The target was an ArsR-type helix-turn-helix protein from an unclassified Candidatus Bathyarchaeota archaeon. Its binding site combined an acidic helix end, the loop after it, and neighbouring strands and helices. The binder was a 126-residue nanobody, numbered here sequentially along the chain.

Target sequence: MIDSEKAEKLLKALADKSRLQILECIQEGTSNPGEIAKDLNRHRSTIEKHLRVLLAARIVEKVPSLTKGGQLSVRYKVRENAVTLLAKIREAIKEDLG

Starting nanobody: DVQLVESGGGLVQAGGSLRVSCAASGRTSDINAMGWFRQAPGKEREFVAAIGVFRGKTYYADSVKGRFTISRDSAKNTVYLQMNSLKPEDTAVYYCAARVGPGTLGPYSEEAYNYWGQGTQVTVSS

Predicted complex (target, then binder):
Amino acid sequence: MIDSEKAEKLLKALADKSRLQILECIQEGTSNPGEIAKDLNRHRSTIEKHLRVLLAARIVEKVPSLTKGGQLSVRYKVRENAVTLLAKIREAIKEDLG
Amino acid sequence: DVQLVESGGGLVQAGGSLRVSCAASGRTSDINAMGWFRQAPGKEREFVAAIGVFRGKTYYADSVKGRFTISRDSAKNTVYLQMNSLKPEDTAVYYCAARVGPGTLGPYSEEAYNYWGQGTQVTVSS
């Protein structure tokens, strides 16, 4: 049985072109908000707002890390179930739209 | 499962150019990055270059920047490494690698990649 509230929250979080692009960046290895902002040519604050939505929907998780200089940094990881879901969405789009 | 097959290796003189290719087959829709590593005799395998599958972001080791270019043909699921201005120290077995699934490691770590080819030999003579 599908939990309708959880499903709605998940689907709403994915129904945004910018958030889908952010997820692609993270999957490709660009996982720090500043790096994502540079890669997408967007303000860091805009990227962080989108990341908060993805975090609240449990699509991504924060991973603490250290720079080479020992400073605390934050990276994001796409959760395994979300990677699988995105792959299935891409397959469905290719079959229907390709 | 993903299978990776490298080709295009060979012998070339210093200053020359060579292009190696890696064709991916199987469940290629799950791939989110592809890259090249190399291993010289008696040395650890090291990162060379990588490319993201979705946005095409490229990454290079400092030792190859400006000389090597990674590119991808999405229609053929093939990644290329164009190697220009080759030096004897570029001599190595070049391995293709692919990342499938989630991870926190960036593109530079070999642990970020879970599928590997058998390698292709590149030899640069002085």
């Amino acid at each position: 049985m599908i939990d309708s509230e959880k499903a709605e929250k998940l689907l709403k979080a994915l129904a945004d072109k910018s958030r889908l692009q952010i997820l692609e960046c993270i999957q490709e290895g660009t996982s720090n908000p500043g790096e994502i902002a540079k890669d997408l040519n967007r303000h860091r604050s805009t990227i962080e707002k989108h990341l908060r939505v993805l975090l609240a929907a449990r699509i991504v998780e924060k991973v603490p890390s250290l720079t080479k200089g020992g400073q605390l940094s934050v990276r994001y990881k796409v959760r395994e179930n979300a990677v699988t879901l995105l792959a299935k969405i891409r397959e469905a789009i290719k079959e229907d739209l390709g | 499962d993903v299978q990776l097959v490298e080709s295009g290796g060979g012998l070339v003189q210093a200053g020359g150019s060579l292009r190696v290719s890696c064709a991916a087959s199987g469940r290629t829709s799950d791939i989110n990055a592809m890259g090249w590593f190399r291993q010289a005799p008696g040395k650890e395998r090291e990162f060379v270059a990588a490319i993201g599958v979705f946005r095409g972001k490229t990454y290079y080791a400092d030792s190859v920047k400006g000389r090597f270019t990674i590119s991808r043909d999405s229609a053929k699921n093939t990644v290329y490494l164009q190697m220009n201005s080759l030096k004897p120290e570029d001599t190595a077995v070049y391995y293709c690698a692919a990342r499938v699934g989630p991870g926190t490691l960036g593109p530079y770590s070999e642990e970020a990649y879970n599928y590997w080819g058998q390698g292709t030999q590149v030899t640069v003579s002085s």

All structures and binding outcomes were computed predictions, not measurements. Initially, the nanobody's CDR2 gathered around target Glu28, CDR1 touched target Gln27, and CDR3 reached across to target Val63 and Lys77. Each mutant was built on and compared with the best design so far, the reference.

## Gly52Trp + Val53Ile

For Gly52Trp + Val53Ile, the predicted binding outcome was a loss. In CDR2, Gly52 had grazed target Glu28, and the Val53 backbone had hydrogen-bonded to it. The mutant could not be placed reliably. Added bulk may have crowded Glu28, though neither change was isolated.

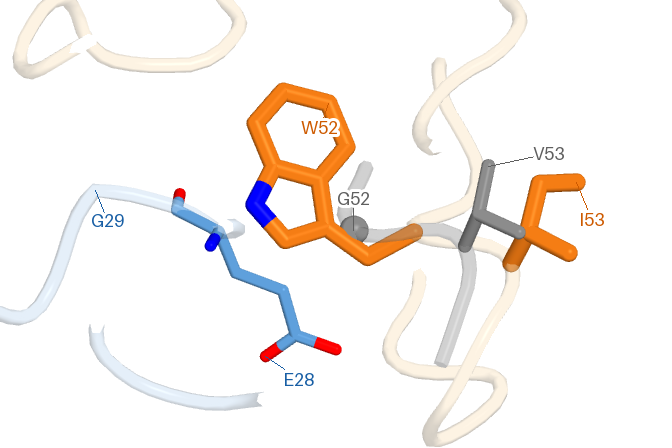
Gly52Trp + Val53Ile beside target Glu28 and Gly29, with old side chains gray, new ones orange and target residues blue. The close-ups each come from a single predicted structure, whose polar contacts are dashed; the text counts only contacts that most of the models share.

## Gly56Val + Leu105Met

Gly56Val + Leu105Met was expected to weaken the complex. Gly56 in CDR2 had only brushed target Glu28, while Leu105 in CDR3 had no lasting contact. No dependable pose emerged, and such sparse contacts did not explain why.

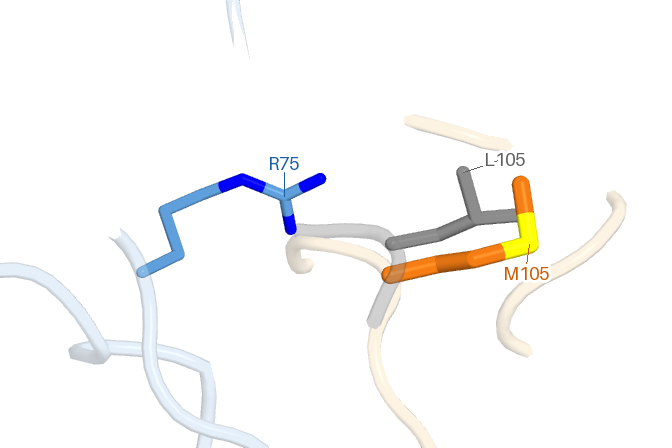
Leu105Met near target Arg75, with the mutant laid onto the reference pose.

## Phe54Gly

With Phe54Gly, modelled binding got worse. This CDR2 phenylalanine had rested against target Glu24, Gln27, Glu28 and Arg90, its backbone bonding to Glu28. Without it the pose became uncertain, suggesting that the ring anchored the loop on the aliphatic stems of those polar side chains.

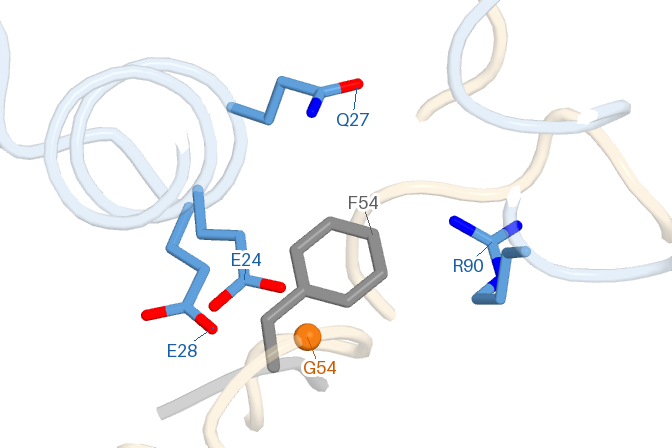
Phe54Gly among target Glu24, Gln27, Glu28 and Arg90.

## Gly52Lys + Thr104Gln

Gly52Lys + Thr104Gln came out as a predicted loss. Gly52 had skimmed target Glu28, and Thr104 in CDR3 had lain against target Val63 and Lys77, with a backbone hydrogen bond to Arg75. A positive charge near Glu28 might sound attractive, but the pair yielded no trustworthy pose, and either change could have been responsible.

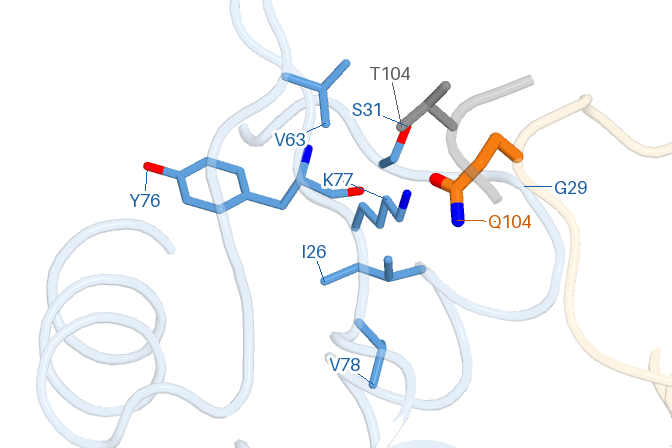
Thr104Gln near target Ser31, Val63 and Lys77.

## Gly106Ser

Gly106Ser was expected to leave the complex about as stable as before. Serine gave up this CDR3 position's faint touch on target Gly29, and the salt bridge from nanobody Arg55 to target Asp39 disappeared. Neither seemed essential. The starting design remained the reference.

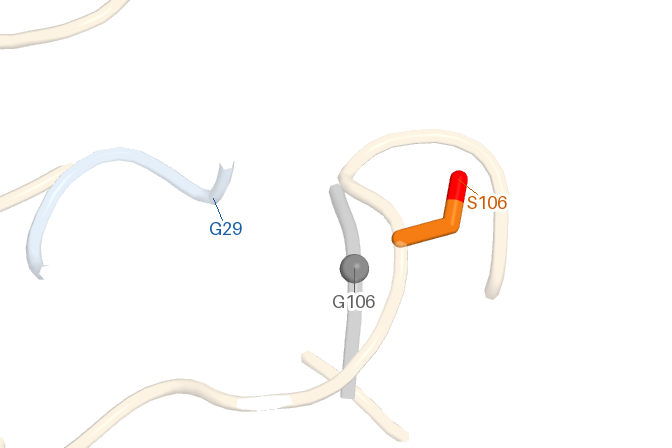
Gly106Ser beside target Gly29.

## Thr104Ile

With Thr104Ile, predicted binding got better, and this mutant became the reference. Isoleucine kept the contact with target Val63 but lost those with Lys77 and Arg75, while nanobody Asn32 gained a hydrogen bond to the target's Gln27 backbone. Replacing a hydroxyl with hydrocarbon, while keeping the β-branch, plausibly suited the nonpolar valine.

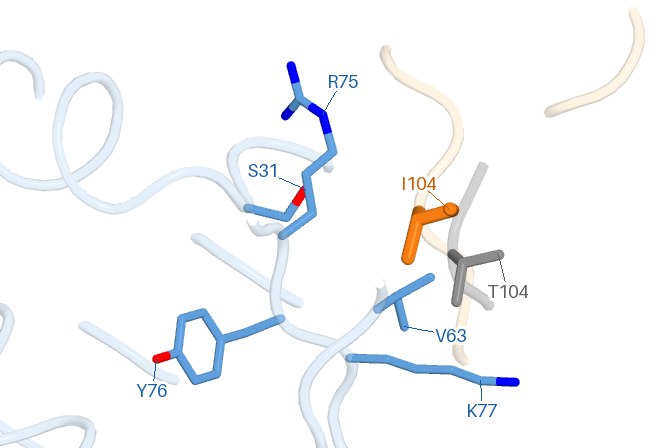
Thr104Ile near target Val63, Arg75 and Lys77.

## Gly52Lys + Arg99Asn + Pro102Tyr

The computed outcome for Gly52Lys + Arg99Asn + Pro102Tyr was a large loss, with no reliable pose. Gly52 had bordered target Glu28. In CDR3, Arg99 had bonded to the target's Gln27 backbone, and Pro102 had sat against target Lys77, Glu80 and Val83. Asparagine may have been too short, or lysine and tyrosine too bulky; the effects could not be separated.

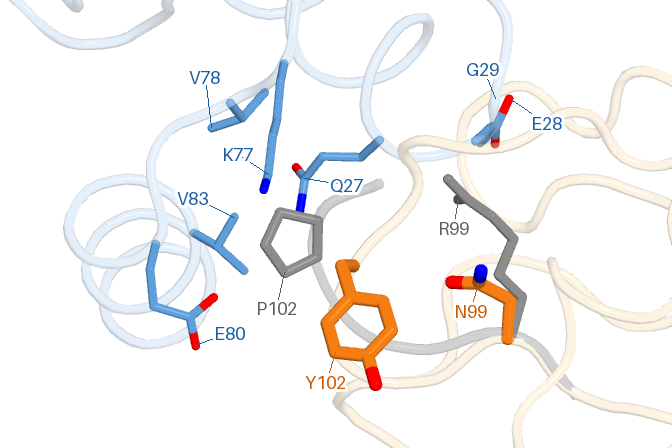
Arg99Asn and Pro102Tyr near target Gln27, Lys77, Glu80 and Val83, with the mutant laid onto the reference pose.

## Gly52Tyr

Gly52Tyr was expected to weaken the complex severely. Where glycine had just reached target Glu28, tyrosine left no convincing pose. This change stood alone and agreed with the tryptophan and lysine mutants: there was probably no room for a large side chain here.

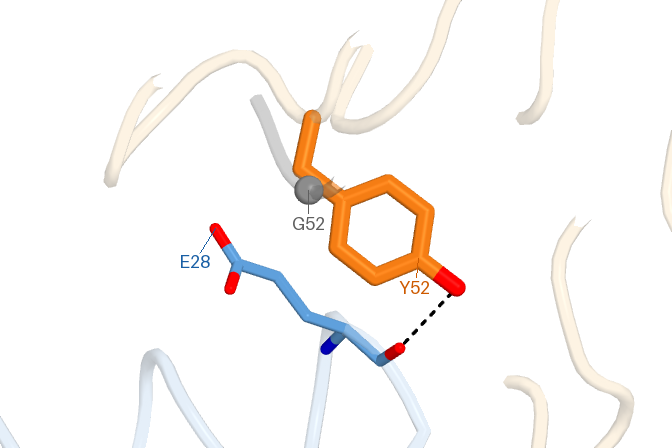
Gly52Tyr beside target Glu28.

## Phe54His

With Phe54His, modelled binding got much worse. Phenylalanine's seat on target Glu24, Gln27, Glu28 and Arg90 gave way to an uncertain pose. Histidine is aromatic but smaller and more polar, so, taken with the glycine result, this suggested a need for a broad hydrophobic face.

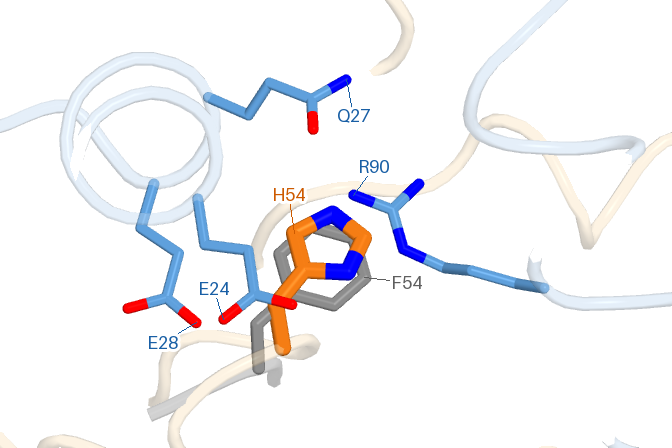
Phe54His among target Glu24, Gln27, Glu28 and Arg90.

## Arg55His

Arg55His gave a predicted loss. In the reference, this CDR2 arginine touched target Glu24 and Leu40, and its backbone bonded to Glu28. The mutant could not be positioned with confidence, perhaps because a rigid, mostly neutral ring fitted poorly on this acidic surface.

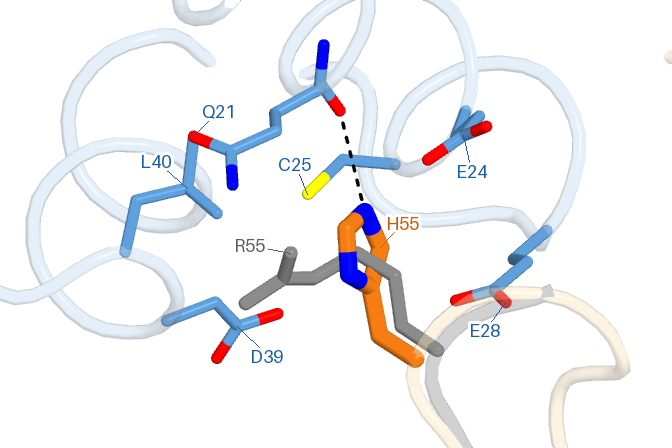
Arg55His near target Glu24, Glu28 and Leu40.

## Asp30Tyr

Asp30Tyr was expected to strengthen the complex and was carried forward. The CDR1 aspartate had made no consistent contact, whereas tyrosine lay against target Thr84 and Ala87, small residues that probably left room for a ring on the helix. Nanobody Ser29 gained contact and a hydrogen bond with target Glu91, and Arg55 formed a salt bridge to target Glu24, although Tyr59 lost its bond to target Thr30.

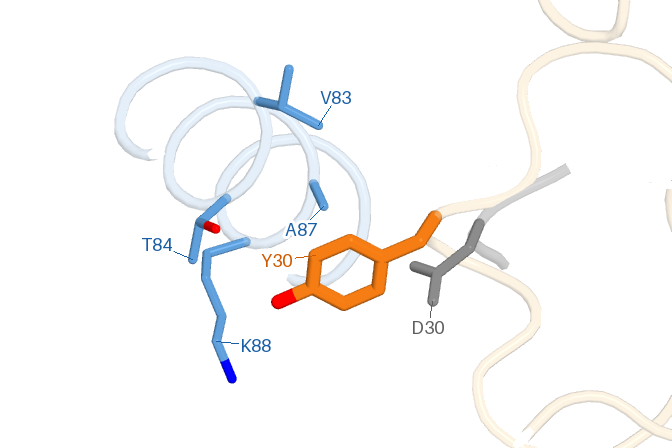
Asp30Tyr beside target Thr84 and Ala87.

## Arg55Leu

With Arg55Leu, predicted binding got worse. Leucine kept the backbone bond to target Glu28 and touched Cys25, Glu28 and Leu40, but lost the Glu24 salt bridge. Nanobody Arg99 gained a bond to the target's Glu28 backbone, and Ile104 reached target Lys77. These additions apparently did not repay the loss of a polar partner for the glutamates.

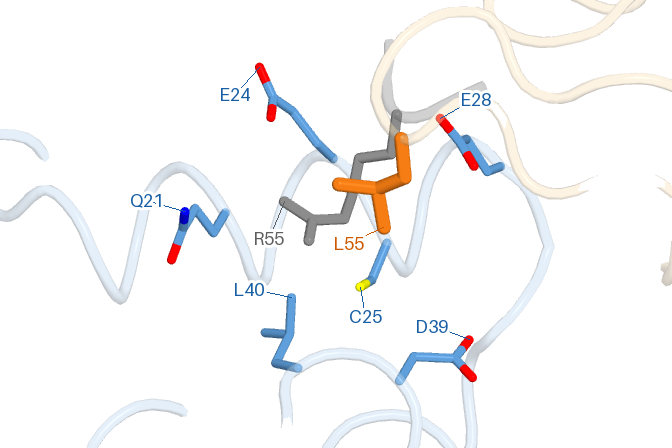
Arg55Leu near target Glu24, Cys25, Glu28 and Leu40.

## Arg55Lys

The modelled outcome for Arg55Lys was a loss. Lysine held the backbone bond to target Glu28 and touched Glu28 and Leu40, but no longer engaged Glu24. Positive charge alone seemed insufficient; the placement of the hydrogen-bonding group probably mattered.

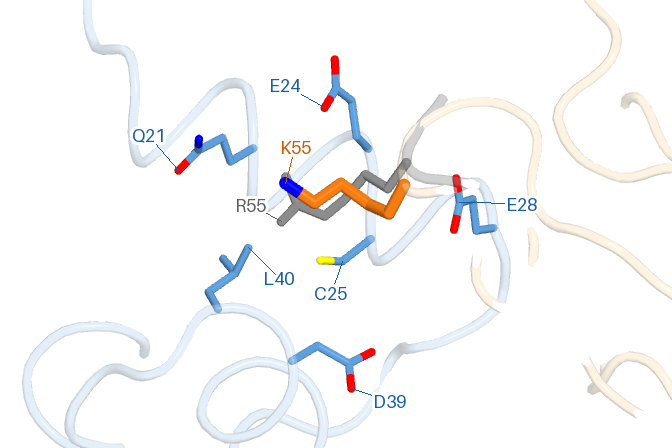
Arg55Lys near target Glu24, Glu28 and Leu40.

## Ser29Ala

Ser29Ala was expected to leave the complex essentially unchanged. The CDR1 serine had touched and hydrogen-bonded to target Glu91, which alanine only grazed. A bond at the rim, competing with water, may have been worth little. The reference kept its serine.

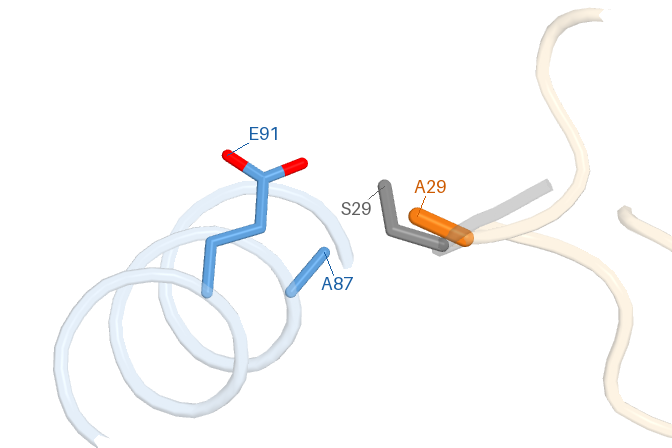
Ser29Ala near target Ala87 and Glu91.

## Lys57Phe

With Lys57Phe, computed binding got far worse. In the reference, this CDR2 lysine both touched target Asp39 and formed a salt bridge with it. Phenylalanine preserved only the contact, likely leaving the carboxylate partly covered and without a countercharge.

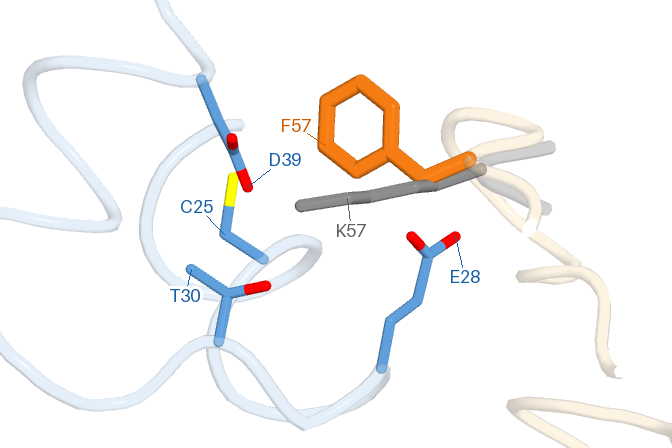
Lys57Phe near target Glu28 and Asp39.

## Tyr30Phe + Lys57Tyr

Tyr30Phe + Lys57Tyr produced a large predicted loss. Phe30 lay on target Thr84 and Ala87 as tyrosine had, but Tyr57 lost hold of target Asp39 altogether. Nanobody Ile104 picked up target Lys77. Given the previous mutant, the missing salt bridge was the likelier cause, although Tyr30Phe was never tested alone.

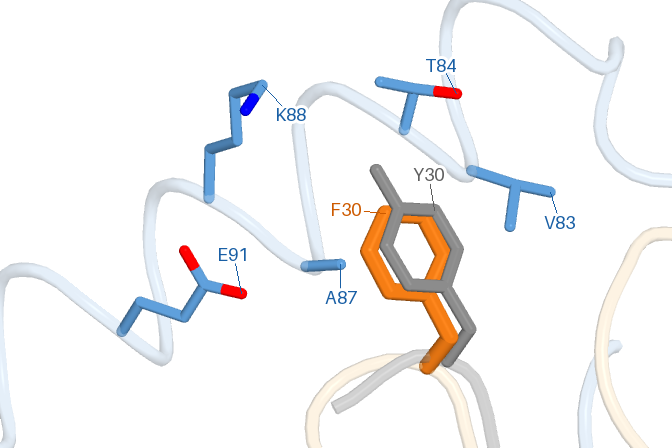
Tyr30Phe beside target Thr84 and Ala87.

## Pro102Ala + Gly106Pro

Pro102Ala + Gly106Pro was expected to strengthen the complex, and both changes were kept. Pro102 had by now touched only target Lys77; alanine also reached Glu80, and nanobody Ile104 gained contact with Lys77. Pro106, like glycine, merely brushed target Gly29. Relocating the rigid proline may have helped CDR3 settle, but neither change could be credited alone.

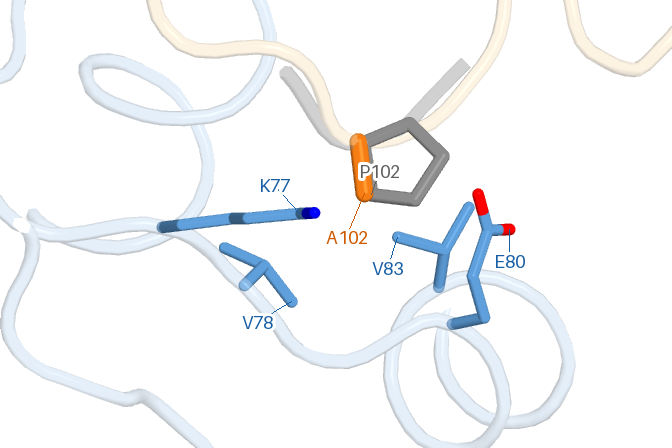
Pro102Ala near target Lys77 and Glu80.

## Arg55Thr + Arg99Lys + Gly103Asn

With Arg55Thr + Arg99Lys + Gly103Asn, predicted binding got better, giving a new reference. Thr55 gave up arginine's contacts with target Gln21, Glu24 and Leu40, including the Glu24 salt bridge, but kept the backbone bond to Glu28 and added a side-chain hydrogen bond to it. Lys99 preserved the bond to the target's Gln27 backbone, and Asn103 lightly touched Gln27, where glycine had made no stable contact. Nanobody Asn32 also gained contact with target Glu28, and Ile104 with target Ser31. Threonine's hydroxyl may have supplied the well-placed polar group that histidine, leucine and lysine had not, though its contribution was not isolated.

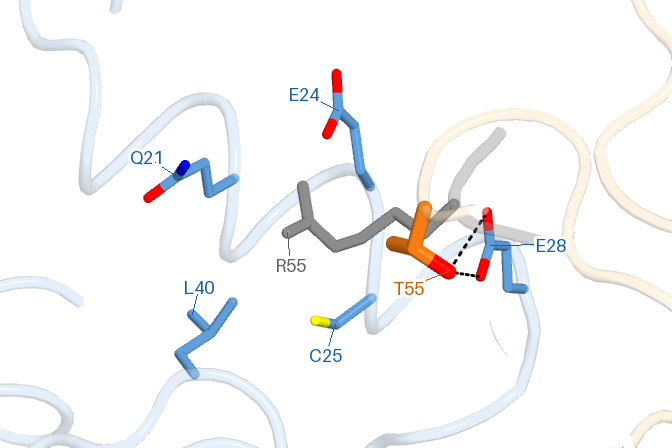
Arg55Thr near target Glu24, Glu28 and Leu40.

## What the target wanted

That last mutant was the best overall, with a confidently modelled interface and far better predicted binding than the start. It carried Asp30Tyr + Arg55Thr + Arg99Lys + Pro102Ala + Gly103Asn + Thr104Ile + Gly106Pro.

Final nanobody: DVQLVESGGGLVQAGGSLRVSCAASGRTSYINAMGWFRQAPGKEREFVAAIGVFTGKTYYADSVKGRFTISRDSAKNTVYLQMNSLKPEDTAVYYCAAKVGANILPPYSEEAYNYWGQGTQVTVSS

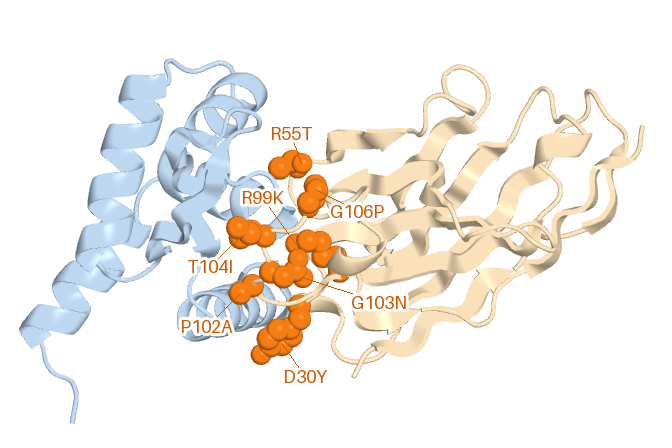
The whole final complex, with the target pale blue, the nanobody pale orange and side chains that differ from the start as orange spheres.

The predictions favored an interface centred on target Gln27 and Glu28. The nanobody backbone at positions 53 to 55 held Glu28, while Asn32 and a long basic residue at 99 bonded to the Gln27 backbone. Around this core they favored glycine at 52, phenylalanine at 54, and lysine at 57 facing target Asp39. Position 55 did best with a side chain that bonded to a target glutamate, either arginine or, alongside other changes, threonine.

Further out, they favored tyrosine at 30 against target Ala87 and hydrophobic isoleucine at 104 against target Val63. Alanine at 102 and proline at 106 were supported only as a pair, and the hydroxyl at 29 appeared dispensable. They argued against bulk at 52, a smaller or more polar residue at 54, histidine, leucine or lysine at 55, and an aromatic ring in place of the charge at 57.